Editing a nanobody against a bacterial RNA-binding protein

The target is an RNA-binding protein from the Terrabacteria group, or possibly one domain of it.

Target sequence: MRLDKYLKNVGIVKRRTLAKRLSDEGNVRVNGSIAKPSSDVKPGDRIRLQIGMQTAEYEVLELSERAVPKSEREGYARMVHSERARPLNDL

Starting nanobody, numbered sequentially along the chain: QVQLVESGGGLVQAGGTLKLSCAASGSIASMNSLAWYRQAPGKQRELVASITINGYTRYADSVKGRFTISKDNAENTLYLRMNSLKPEDTAVYYCKAAFYTVDDPYDYWGQGTQVTVSS

Co-folded model of the target and the binder:
Amino acid sequence: MRLDKYLKNVGIVKRRTLAKRLSDEGNVRVNGSIAKPSSDVKPGDRIRLQIGMQTAEYEVLELSERAVPKSEREGYARMVHSERARPLNDL
Amino acid sequence: QVQLVESGGGLVQAGGTLKLSCAASGSIASMNSLAWYRQAPGKQRELVASITINGYTRYADSVKGRFTISKDNAENTLYLRMNSLKPEDTAVYYCKAAFYTVDDPYDYWGQGTQVTVSS
Repeated sequence: MRLDKYLKNVGIVKRRTLAKRLSDEGNVRVNGSIAKPSSDVKPGDRIRLQIGMQTAEYEVLELSERAVPKSEREGYARMVHSERARPLNDL
Repeated sequence: QVQLVESGGGLVQAGGTLKLSCAASGSIASMNSLAWYRQAPGKQRELVASITINGYTRYADSVKGRFTISKDNAENTLYLRMNSLKPEDTAVYYCKAAFYTVDDPYDYWGQGTQVTVSS
């Protein structure tokens, strides 16, 4: 399944266009490598995203051809790591 | 709101070098992406180079090997060093900063600086 479709369908990002921008700009890695929006993802893959100051890593659990309801998302992706950089202080 | 102001443009002969600066009114360290775009008369605005919060860079094929993007987080400034300039590099150059949330992107654009390369 395309990376950008997966990220949107499981609710990691709100819009497929945002998933595409993040990937095209080098803010998404799949199994350690910079990924394209069209990169193929499968169960067991690790996806690392940079959004704002947060770096989050997800394990792909299951694919969905349709948007997943919020209450069911835990069956499709599991956050395995999250870290936050401290903002620069601009005094 | 972040304001971006470009400088360093001008007229230069082909083969010459210019260094563009983009001064930000706020912190650039938190921006997911910083980029230079350019627009020649009658053409669409195109990406020239980008750099991510983690330092990953990308370049348009037409400028790869000639242009270098860099940033200085302490000075809140994005740079573009342009070597071996060609007349086809003539354009208005724009600075862009992007901050992403899970919901929406936030884009900030400068007003642009003119670069003119004479043959």

All structures and effects here are model-based predictions, and none has been tested experimentally.

The first round puts tyrosine in place of the nanobody's Lys96, in CDR3. Against the running best, here the starting design, its predicted binding is judged worse. Lys96 lies near the target's Arg21, so removing one of two like charges might seem helpful. Yet the variant cannot be placed reliably on the target, and no contact explains why. Lys96 stays.

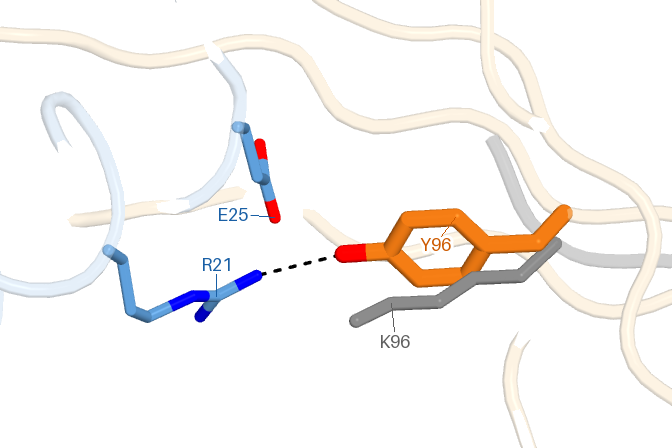
Tyrosine in place of Lys96 near the target's Arg21 and Glu25, with the old side chain gray, the new one orange and target residues blue. Throughout, dashed lines are the polar contacts of just the one model drawn; the discussion ignores those that don't recur across predictions.

Consider glycine in place of Thr52 and methionine in place of Tyr56, which together are predicted to worsen binding. Both original CDR2 residues rest against the target's Gly26, and Tyr56 also covers its Ile34. Glycine leaves backbone exposed, which a flat ring may cover better than flexible methionine. The variant's pose is uncertain, however, and both edits are dropped.

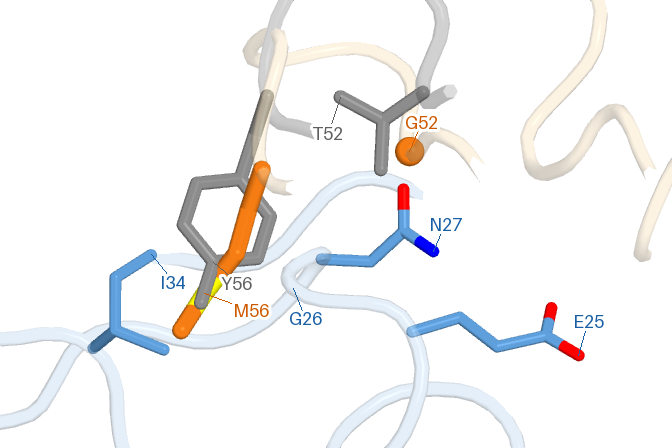
Glycine at 52 and methionine at 56, with the target's Glu25, Gly26, Asn27 and Ile34.

The variant with alanine in place of Ser27 and threonine in place of Ser30 shows essentially unchanged predicted binding. In CDR1, position 27 has no lasting contact before or after, and threonine at 30 leans on the target's Met53 as serine does. The starting design remains the running best.

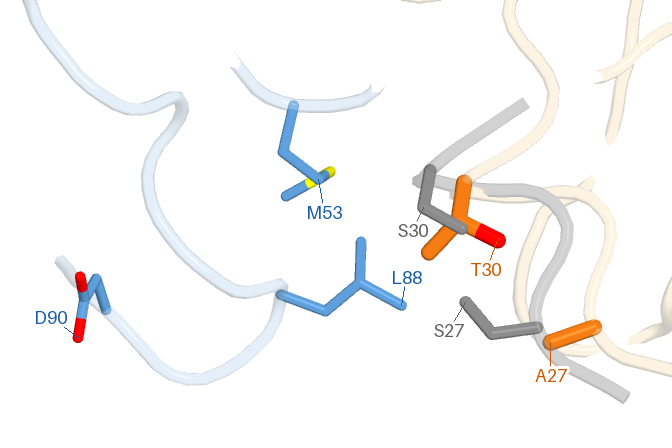
Alanine at 27 and threonine at 30, with the target's Met53, Leu88 and Asp90.

Next, aspartate in place of Asn32 and serine in place of Tyr56 are weighed against the running best. Predicted binding is judged far worse. Asn32 hydrogen-bonds to the backbone of the target's Gln50 and Gly52. Aspartate cannot donate such bonds, and serine is too small to replace the ring at 56. Either could matter, but no dependable pose emerges, and neither is kept.

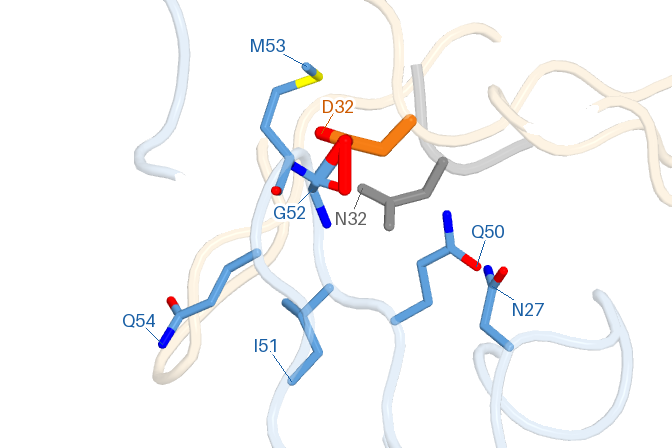
Aspartate in place of Asn32, with the target's Asn27 and Gln50 through Gln54.

Consider serine in place of Asn54 and leucine in place of Phe99, a pair expected to weaken binding. Asn54 only grazes the target's Gln50, whereas Phe99, in CDR3, lies against its Gly52. Losing that aromatic surface is a plausible cause, though the edits come together and the new contacts are uncertain. Both are discarded.

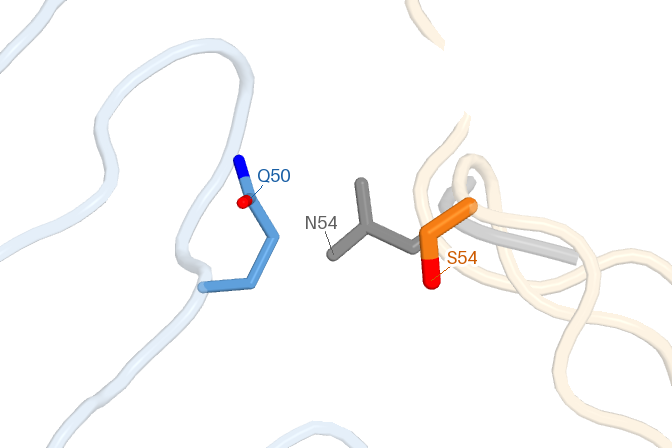
Serine in place of Asn54 beside the target's Gln50, with the variant laid onto the earlier pose.

With leucine in place of Ile53 and isoleucine in place of Val102, the nanobody shows reduced predicted binding. Ile53 presses on the target's Gln50, while Val102 touches its Ile51 and pairs backbone to backbone with its Lys14. Both edits preserve hydrophobicity, so shape may be the issue, but the model finds no convincing placement. The running best stands.

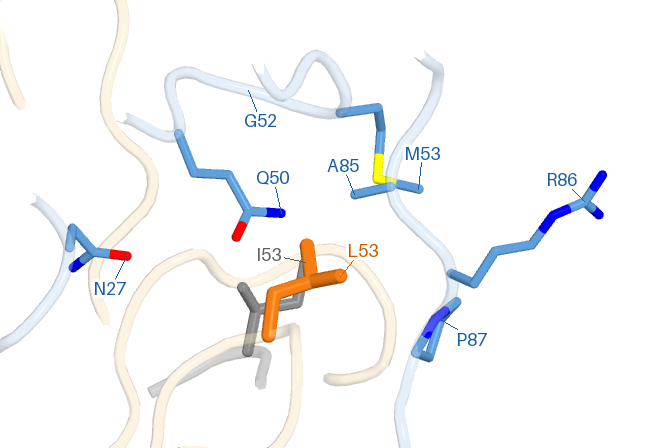
Leucine in place of Ile53, with target residues including Gln50, Met53 and Arg86.

A variant with tyrosine in place of Asn32 and serine in place of Asp107 is compared next. Its modelled binding is far worse. It gives up both the amide that bonds to the target's backbone and the salt bridge from Asp107, in CDR3, to the target's Arg21. The pose is unresolved, so blame cannot be divided, and neither edit survives.

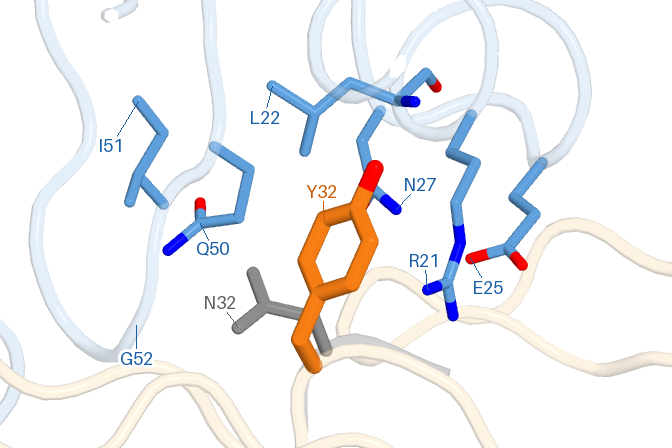
Tyrosine in place of Asn32, laid onto the earlier pose, with target residues including Asn27, Gln50 and Gly52.

Consider asparagine in place of Thr52 and alanine in place of Tyr56, which are computed to worsen binding. Alanine probably leaves the target's Gly26 and Ile34 poorly covered, and asparagine is more polar than the threonine it replaces. Without a trustworthy pose, these remain guesses. Thr52 and Tyr56 stay.

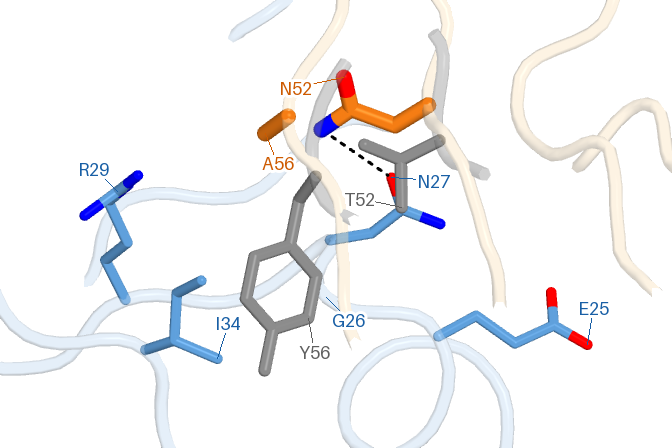
Asparagine at 52 and alanine at 56, with target residues including Gly26, Arg29 and Ile34.

The variant with serine in place of both Thr101 and Val102 shows weaker predicted binding. Thr101 brushes the target's Leu18 and Ile51, and Val102 sits against Ile51. Serine can still form backbone bonds but offers little to these greasy neighbours, which may explain the loss. The placement is again doubtful, and the edits are set aside.

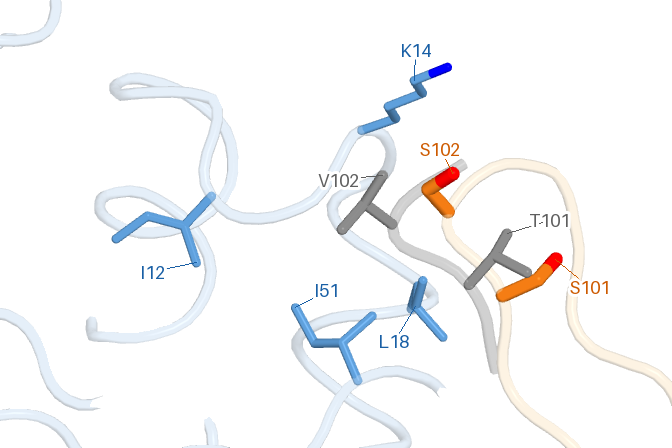
Serines at 101 and 102, with the target's Ile12, Lys14, Leu18 and Ile51.

Alanine in place of Pro105, in CDR3, is then compared with the running best. Its predicted binding is judged better. Proline rests on the target's Arg21, while alanine only skims its Arg15, Leu18 and Arg21. Elsewhere, the nanobody's Ile53 gains a backbone hydrogen bond with the target's Leu88. Since direct contact shrinks, the benefit may come from freeing the loop of proline's rigid ring. This design becomes the running best.

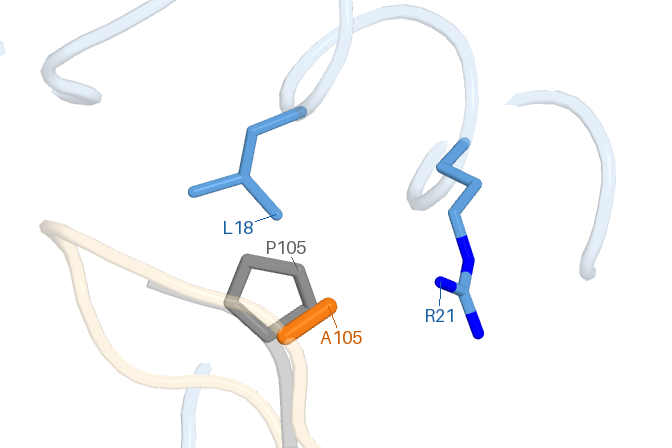
Alanine in place of Pro105, with the target's Leu18 and Arg21.

Consider histidine in place of Asn32 and threonine in place of Asp104, which are predicted to improve binding. Histidine keeps the hydrogen bond to the target's Gly52 backbone and lays its ring along Gln50, Ile51 and Gly52. Threonine surrenders a salt bridge with the target's Arg15 and just reaches its Leu18. The nanobody's Thr52, Phe99 and Val102 gain packing, while its Ser33 loses hydrogen bonds to the target's Glu25 and Asn27. Added packing may outweigh the polar losses, though neither edit is isolated. Both carry forward.

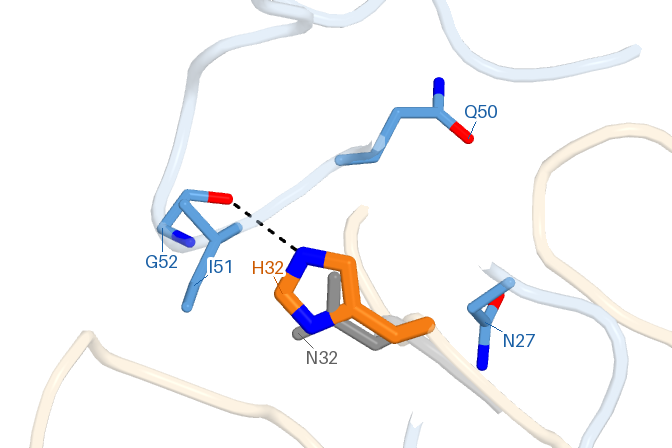
Histidine in place of Asn32, with the target's Asn27, Gln50, Ile51 and Gly52.

The variant with glycine in place of Ser30 and aspartate in place of Thr104 shows greatly reduced predicted binding. Aspartate restores the bridge to the target's Arg15. Glycine bonds through its backbone to the target's Gln50 but loses serine's contact with Met53, and the nanobody's His32 shifts its hydrogen bond from the target's Gly52 to Gln50. A recovered salt bridge evidently guarantees nothing, although either edit could be responsible. Ser30 and Thr104 remain.

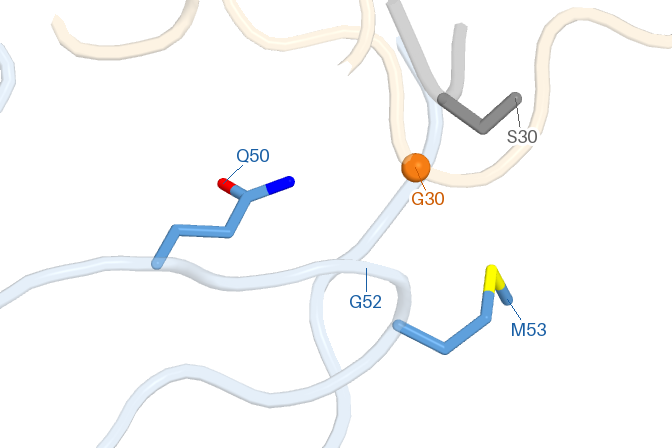
Glycine in place of Ser30, with the target's Gln50, Gly52 and Met53.

Asparagine in place of His32 and serine in place of Ile53 are assessed together. Their predicted binding is judged far better. The restored Asn32 trades histidine's packing and Gly52 bond for a hydrogen bond to the backbone of the target's Gln50. Ser53 hydrogen-bonds to Gln50, where isoleucine only pressed against it. The nanobody's Ser30 adds a backbone bond to that same glutamine, and its Ser33 regains the target's Glu25. Small polar groups seem to suit this patch, though the credit belongs to the pair. This is the new running best.

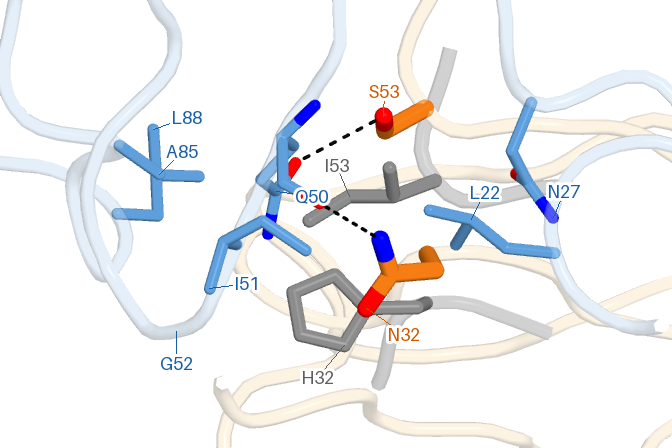
Asparagine at 32 and serine at 53, with target residues including Asn27, Gln50 and Gly52.

Consider threonine in place of Asn54, which is expected to worsen binding. Both residues make only glancing contact with the target's Gly26, Arg29 and Ile34, and the nanobody's Asn73 even gains packing on the target's Pro87. The contacts do not explain the loss. Asn54 is retained.

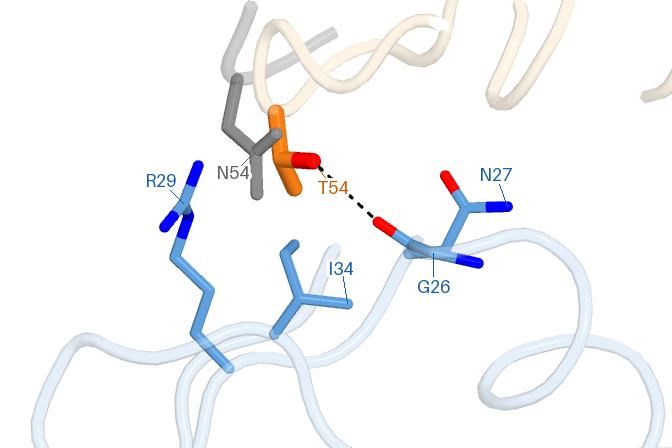
Threonine in place of Asn54, with the target's Gly26, Asn27, Arg29 and Ile34.

With phenylalanine in place of Tyr56 and arginine in place of Tyr100, the nanobody shows sharply reduced predicted binding. Tyr100, in CDR3, nestles against Leu18, Arg21 and Leu22 on a target helix, hydrogen-bonds to Arg21 and Glu25, and pairs with the Gly52 backbone. Arginine removes the ring and brings positive charge near Arg21, while phenylalanine removes only a hydroxyl. Position 100 is thus the likelier culprit, but no reliable pose confirms it. Both tyrosines stay.

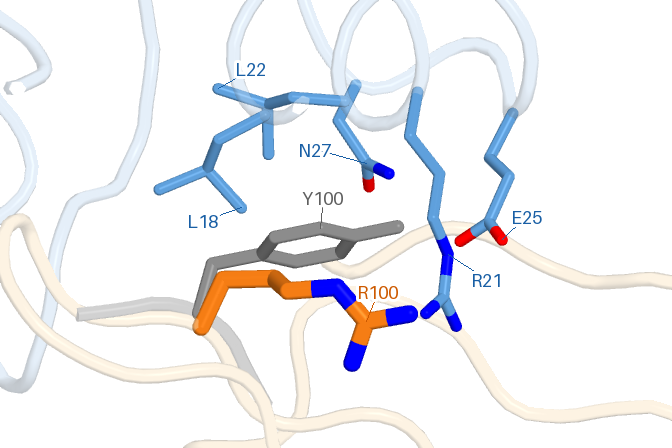
Arginine in place of Tyr100, laid onto the earlier pose, with the target's Leu18, Arg21, Leu22, Glu25 and Asn27.

Threonine in place of Ser30 is now compared on its own with the running best. Its predicted binding is judged about equivalent. It keeps the backbone bond to the target's Gln50 and the contact with Met53, and also reaches the target's Ala85 and Pro87. Extra contact brings no clear gain, so Ser30 stays.

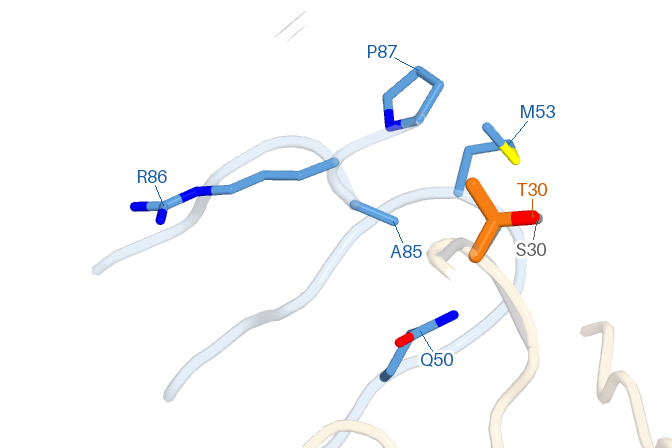
Threonine in place of Ser30, with the target's Gln50, Met53, Ala85, Arg86 and Pro87.

Consider aspartate in place of Asn54 and leucine in place of Tyr56, which are predicted to make binding much worse. Aspartate forms salt bridges with the target's Arg29 and Arg48, and leucine lies against Arg29 and Ile34, leaving Gly26. But the whole nanobody shifts. Despite new bonds elsewhere, its Ser30 and Asn32 lose their bonds to the target's Gln50, and Ser30 leaves Met53. The new charge pairs may come at the cost of a better arrangement. Neither edit is adopted.

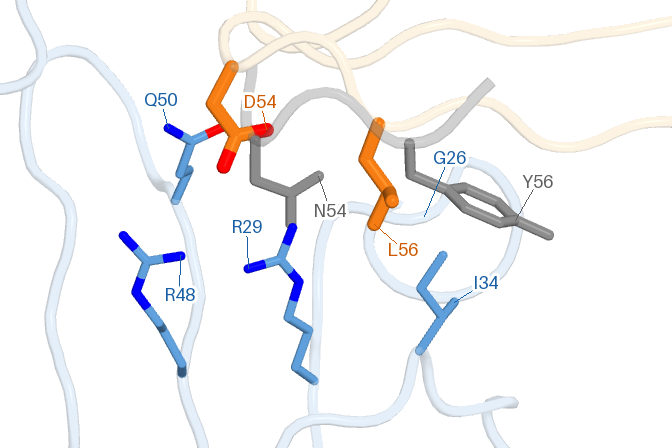
Aspartate at 54 and leucine at 56, with the target's Gly26, Arg29, Ile34, Arg48 and Gln50.

The best design overall comes from the thirteenth round. It carries serine in place of Ile53, threonine in place of Asp104 and alanine in place of Pro105, with position 32 back to asparagine. Its interface is confidently modelled, and its predicted binding is far better than the start's.

Final nanobody: QVQLVESGGGLVQAGGTLKLSCAASGSIASMNSLAWYRQAPGKQRELVASITSNGYTRYADSVKGRFTISKDNAENTLYLRMNSLKPEDTAVYYCKAAFYTVDTAYDYWGQGTQVTVSS

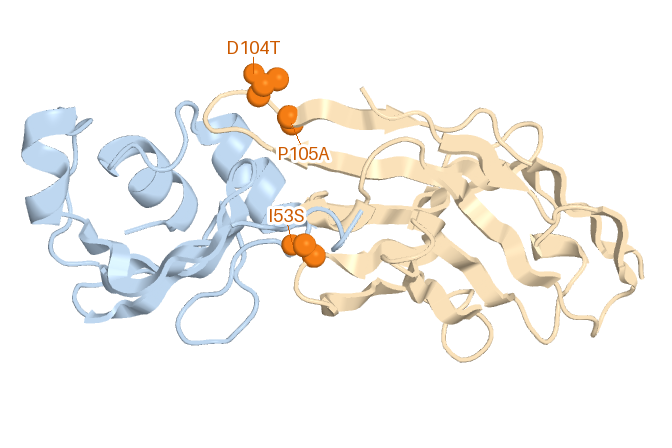
The final complex, with the target pale blue, the nanobody pale orange and side chains that differ from the start as orange spheres.

Against this target, the predictions favor small polar partners around its Gln50: serine or threonine at nanobody position 30, asparagine at 32 and serine at 53. They favor aromatic cover from Tyr100 on the target's Leu18, Arg21 and Leu22, Phe99 on its Gly52 and Met53, and Tyr56, alongside Thr52, on the surface around its Gly26. Val102 supplies a hydrophobic side chain and backbone pairing with the target's Lys14. Edits to these last five positions always come in pairs, so their individual importance is inferred.

The favored design also meets the target's Arg21 with Asp107, and its Glu25 with Ser33, Tyr100 and a salt bridge from Lys96. Alanine is preferred to proline at 105. The predictions argue against tyrosine at 96, threonine at 54 and, less directly, stripping the aromatic rings. They give no support for chasing salt bridges with aspartate at 54 or 104, since both variants that gain them lose CDR1 contacts with the target's Gln50 to Met53 stretch and fare far worse.